Mutating a nanobody against UPF0225 protein EBO15_14310

The target, from Actinomadura harenae: MAERGAEGCPCGLGAAYRDCCGRFHRGEAAAGTAELLMRSRYSAFVKLDAGYLLRSWHPATRPEGLEFEPGLRWEGLEIVRTVDGAVGDTRGVVEFRARYVQDGEPGELHEVSRFVRHDDAWVYVSGRIQA

The starting nanobody: QVQLQESGGGLVQAGGSLRLSCTYSGQIGRTPYIGWFRQAPGKERETVATILSLYGLIQYADAVKGRFTISRDNAKDTVYLEMNSLKPEDTAVYYCASSSNWDSEDEGFNWGQGTQVTVSS

Predicted structure:
Amino acid sequence: MAERGAEGCPCGLGAAYRDCCGRFHRGEAAAGTAELLMRSRYSAFVKLDAGYLLRSWHPATRPEGLEFEPGLRWEGLEIVRTVDGAVGDTRGVVEFRARYVQDGEPGELHEVSRFVRHDDAWVYVSGRIQA
Amino acid sequence: QVQLQESGGGLVQAGGSLRLSCTYSGQIGRTPYIGWFRQAPGKERETVATILSLYGLIQYADAVKGRFTISRDNAKDTVYLEMNSLKPEDTAVYYCASSSNWDSEDEGFNWGQGTQVTVSS
Repeated sequence: MAERGAEGCPCGLGAAYRDCCGRFHRGEAAAGTAELLMRSRYSAFVKLDAGYLLRSWHPATRPEGLEFEPGLRWEGLEIVRTVDGAVGDTRGVVEFRARYVQDGEPGELHEVSRFVRHDDAWVYVSGRIQA
Repeated sequence: QVQLQESGGGLVQAGGSLRLSCTYSGQIGRTPYIGWFRQAPGKERETVATILSLYGLIQYADAVKGRFTISRDNAKDTVYLEMNSLKPEDTAVYYCASSSNWDSEDEGFNWGQGTQVTVSS
């Protein structure tokens, strides 16, 4: 039985991590929309799950490997808008703001991210950081 | 504008270690991408290790995983490359570089002058 039922998933959807993004991270389900994929990748950053980030990355843009920089802590996610990326679509765009603290200094990642379906799964392709 | 200065290169025997330093100035807190690259004679410049600062991610080329470590000290405006178990094929000019845009395919990098690393057998 899950021990984390009282804490919400980092992605902000309100369900417990185990029953939300944890399902995707464990490989028990796949994210069905671009927005849900983006939320699952945000949760993977919070949980330090490099494997999920790599396997949800388009092969053409995937880094060869990932490690997490010490001293950074994610503090929240806001979805600003989406374009396409629904069930049945093959492309999607998600604009989001993710707050963090790095070495005691607050900051924000504001990105417009592009997603596509590849081999029957949504994957991250690239993003443009907004000022 | 970000300005970059490398140091720490030199001649070392195979199996040895070096630490490269890159001191930077300018819009330091706004460089989402900073790291180390290298170019051996007759070869194209290649990525060695980078910090994707706004993502909190570090990536390494396969050829250096487990041997090289990138890190930074924000108080000193410095990025380091710790190079261990050096091999002759690591011989190259090593460059520090940064980009103000994560999509490095569309943005030019700000490059340092480079520092020579030579690994003898």

The site combines the target's acidic loop around E67 and E69 with helix residue F45 and strand residues including E111 and I129. The binder meets it mainly through CDR2. Numbering is sequential along each chain, not by antibody convention.

Every structure and binding outcome here is computed, and none is measured. Each step mutates the parent sequence, the best binder so far.

Problem. True or false: L54D with L57G, both in CDR2, is predicted to favor binding.

Solution. False; predicted binding weakens, and no reliable pose emerges. The parent's leucines cover target Y100, I129, F45, L66 and F68, greasy surfaces that aspartate and glycine probably serve poorly.

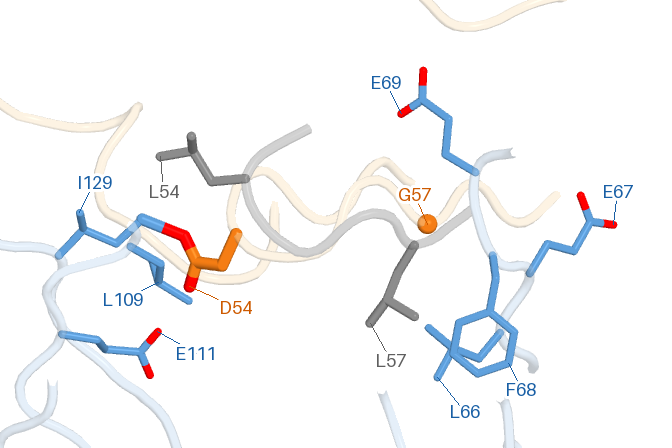
L54D and L57G near target F68 and I129, with old side chains gray, new ones orange and target residues blue. These views use one predicted model apiece and draw its polar contacts as dashes; the discussion ignores those that don't recur across predictions.

Problem. Would L57W with I58F make the modelled binding worse or better?

Solution. Neither, really. The pose shifts: the tryptophan trades target F45 and F68 for W57 and P63, while the phenylalanine touches target E67 without isoleucine's backbone hydrogen bond. Gains and losses seem to cancel.

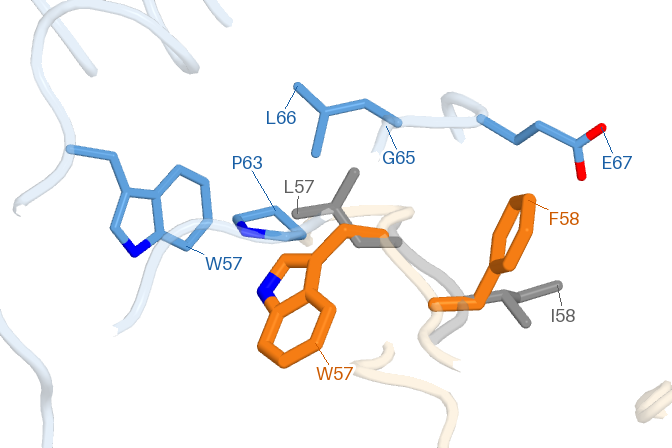
L57W and I58F near target W57, P63 and E67, with the old binder laid onto the new pose.

Problem. Is the Y55L, W102A variant expected to bind less well than the parent?

Solution. Yes, less well, and its placement is uncertain. Leucine cannot supply tyrosine's hydrogen bond to target E111, and alanine in CDR3 lacks the ring that rests on target W57. Either loss could matter.

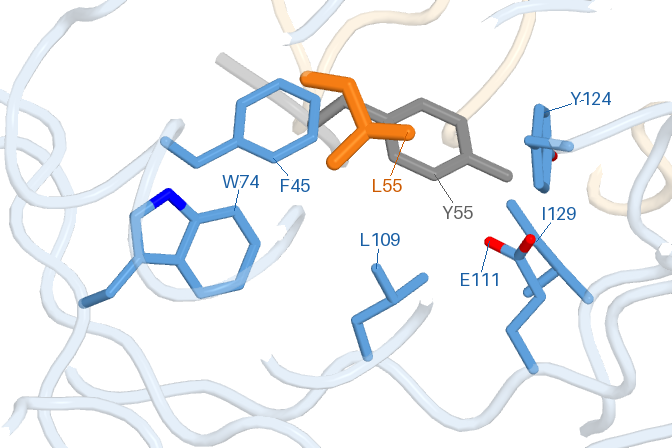
Y55L near target F45 and E111.

Problem. How does I58D with D106S look for predicted binding?

Solution. Poor, with no dependable pose. Binder D106 has no lasting contact, but I58 lies against target E67 and E69, which would plausibly repel an aspartate.

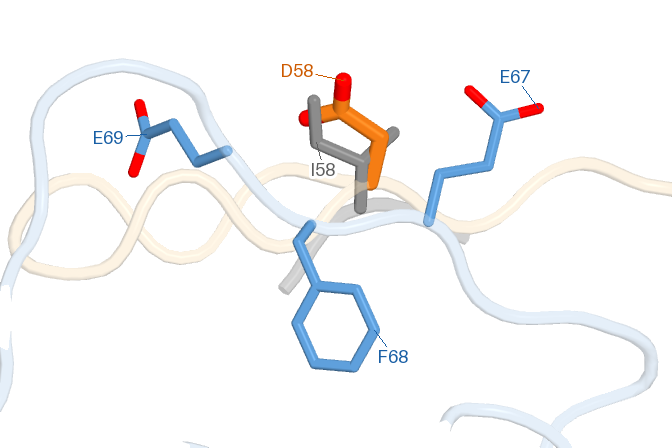
I58D near target E67 and E69, with the variant laid onto the earlier pose.

Problem. True or false: I58L with W102Y should favor binding in the model.

Solution. False; it is essentially unaffected. Leucine keeps isoleucine's contacts, including the backbone hydrogen bond to target E67, while the CDR3 aromatic swaps target W57 for I129.

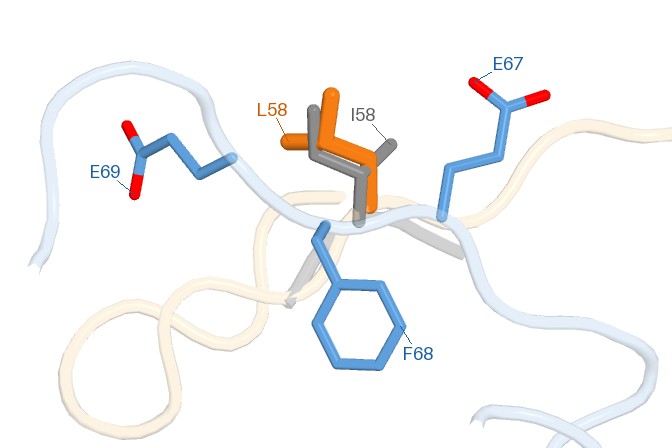
I58L beside target E67, F68 and E69.

Problem. Would L54F with I58T leave predicted binding worse or better?

Solution. Worse, and the complex cannot be placed reliably. Phenylalanine may crowd target Y100 and I129, or threonine may offer too little surface to the acidic loop.

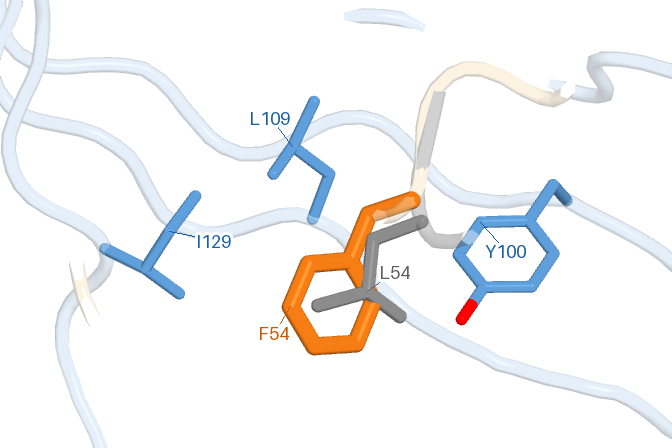
L54F near target Y100 and I129.

Problem. Does the CDR3 variant F109W bind less well than the parent, as computed?

Solution. No, about as well. Neither ring touches the target consistently. Elsewhere, binder D62 and R72 lose polar bonds at no evident cost.

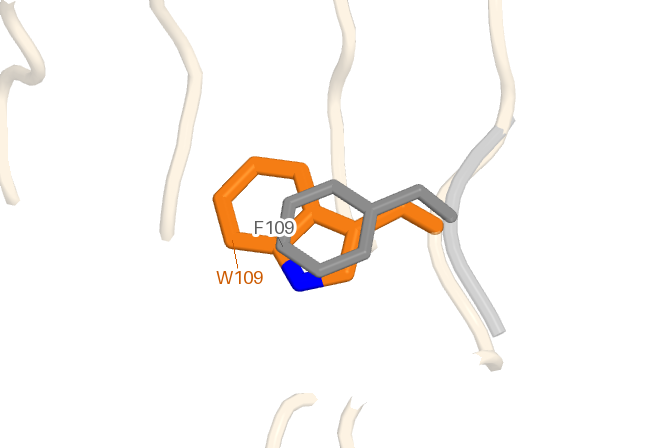
F109W, with the old binder laid onto the new pose and no target residue close enough to draw.

Problem. What is the binding forecast for L54K with I58L?

Solution. Promising: predicted binding improves, and this pair becomes the parent sequence. Where leucine only packed, lysine forms a salt bridge with target E111 and a hydrogen bond to the target's G127 backbone, while lying along L109 and I129. Binder L58 preserves the loop contacts, and binder Y55 gains a hydrogen bond to target Y124. The added polar bonds probably help, though neither mutation is tested alone.

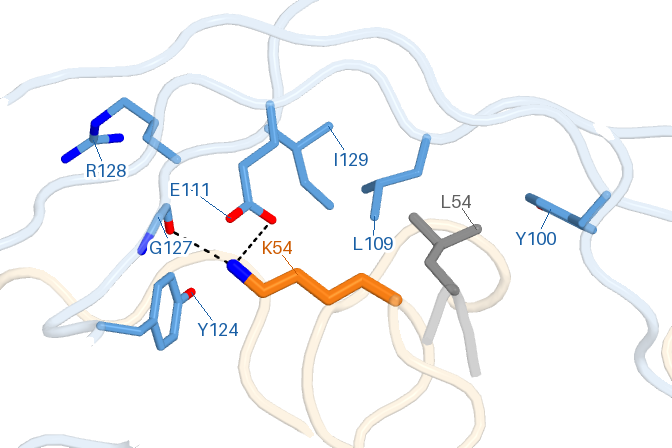
L54K among target L109, E111, G127 and I129.

Problem. True or false: Y55L with L58Y is expected to favor binding.

Solution. False; predicted binding falls sharply, leaving no credible pose. Removing binder Y55 forfeits hydrogen bonds to target E111 and Y124, and the new tyrosine may fit the acidic loop badly.

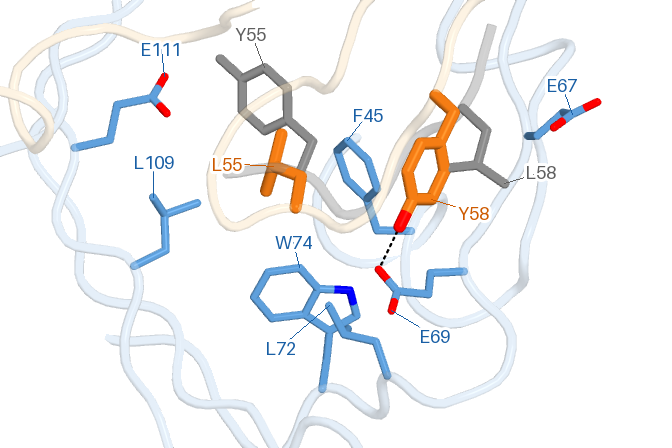
Y55L and L58Y near target F45, E67 and E111.

Problem. Would K54R with L57V make the computed binding worse or better?

Solution. Worse. Arginine keeps the charge but loses lysine's bonds to target E111 and G127. Valine reaches only target L66, giving up F45, W57 and F68. Even conservative swaps apparently disturb the fit.

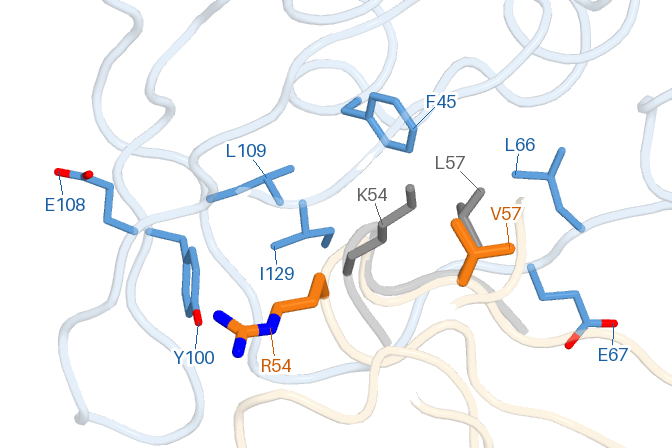
K54R and L57V near target F45, L66 and I129.

Problem. Is the R30I, L58E variant predicted to bind less well than the parent?

Solution. Yes, much less well, with no trustworthy pose. Binder R30, in CDR1, only grazes target I129. Glutamate at 58 would face target E67 and E69, so repulsion is again a plausible cause.

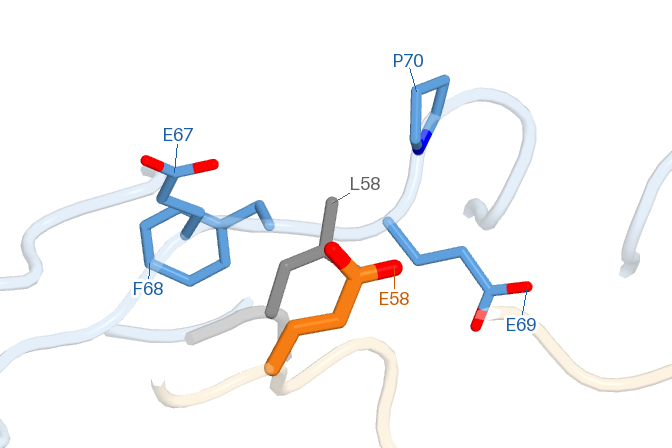
L58E beside target E67 and E69.

Problem. How does P32E, in CDR1, look for modelled binding?

Solution. Very promising: it improves greatly, and E32 is carried forward. The proline has no stable contact in this parent, the glutamate merely brushes target G127, and binder K54 adds packing against target E111. These small changes do not explain so large a gain.

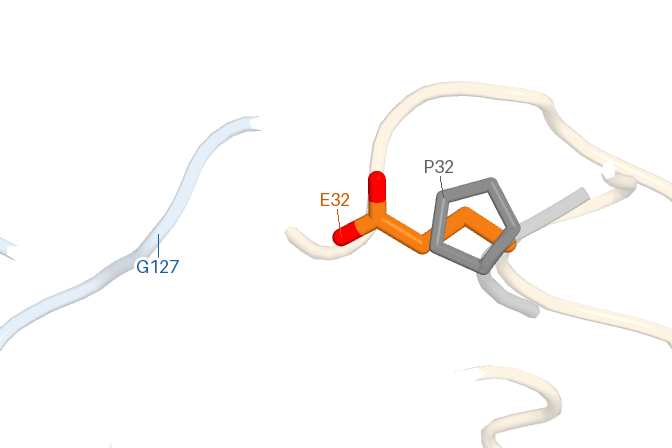
P32E near target G127.

Problem. True or false: Y55W with G56R favors predicted binding.

Solution. False; it strongly disfavors it. Arginine keeps glycine's backbone hydrogen bond to target E69 and adds a salt bridge there, but tryptophan loses tyrosine's hydrogen bonds to target E111 and Y124. New contacts need not repay lost ones.

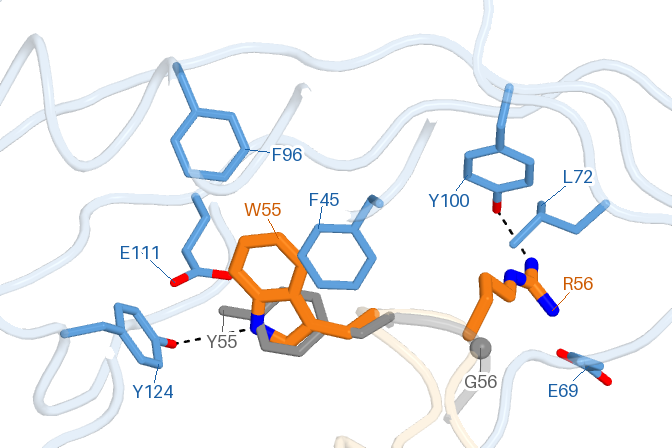
Y55W and G56R near target E69, E111 and Y124.

Problem. Would Y33L with D103Y make the expected binding worse or better?

Solution. Better, and both join the parent sequence. CDR1 position 33 has no persistent contact before or after. In CDR3, tyrosine settles on target T61 and S126, where aspartate made no lasting contact, and binder W102 gains a hydrogen bond to the target's T61 backbone. The broader footprint may explain the pair's gain.

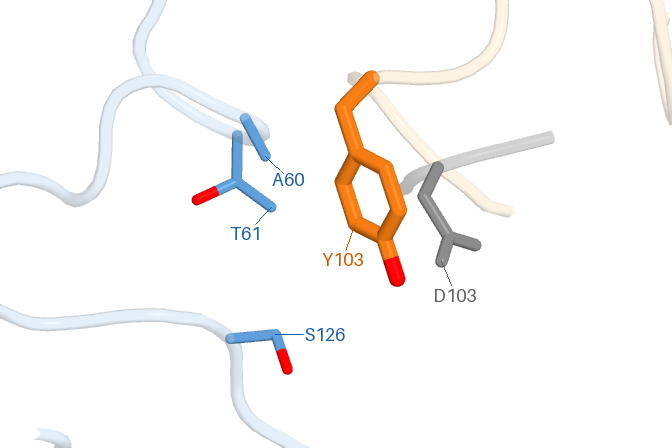
D103Y beside target T61 and S126.

Problem. Does the G56V, Y103K variant bind less well than the parent in the model?

Solution. Yes, far less well, and no convincing pose remains. Valine may strain the backbone where glycine bonds to target E69, and lysine removes the ring lying on target T61 and S126.

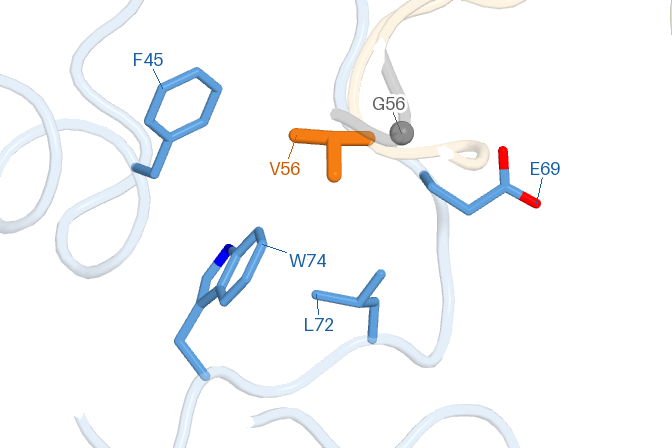
G56V near target E69, L72 and W74.

The best design carries P32E, Y33L, L54K, I58L and D103Y. It has a confidently modelled interface and is predicted to bind far better than the start.

Its sequence: QVQLQESGGGLVQAGGSLRLSCTYSGQIGRTELIGWFRQAPGKERETVATILSKYGLLQYADAVKGRFTISRDNAKDTVYLEMNSLKPEDTAVYYCASSSNWYSEDEGFNWGQGTQVTVSS

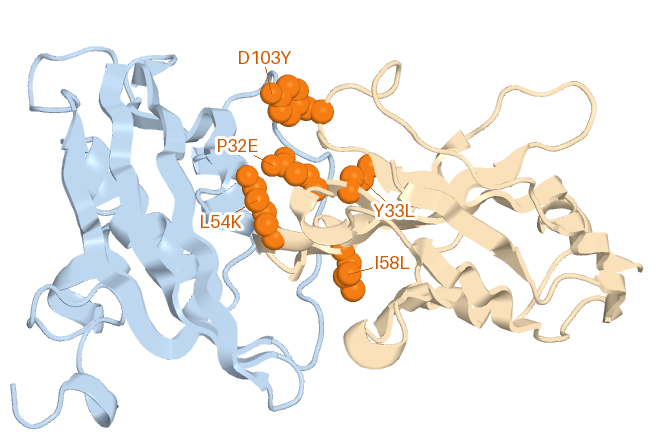
The final complex, with the target pale blue, the binder pale orange and side chains that differ from the start as orange spheres.

What does this target want? The predictions favor an interface carried by CDR2: lysine at 54 and tyrosine at 55 to bond with target E111, glycine at 56 for backbone pairing with target E69, a sizeable hydrophobic residue at 57, and leucine or isoleucine at 58 along the acidic loop. They also favor aromatics at CDR3 positions 102 and 103, around target W57, T61 and S126, and glutamate at 32, for unclear reasons.

They argue against acids at 54 or 58, shrinking 57, and replacing binder Y55 or G56, though each of these warnings rests on paired mutations.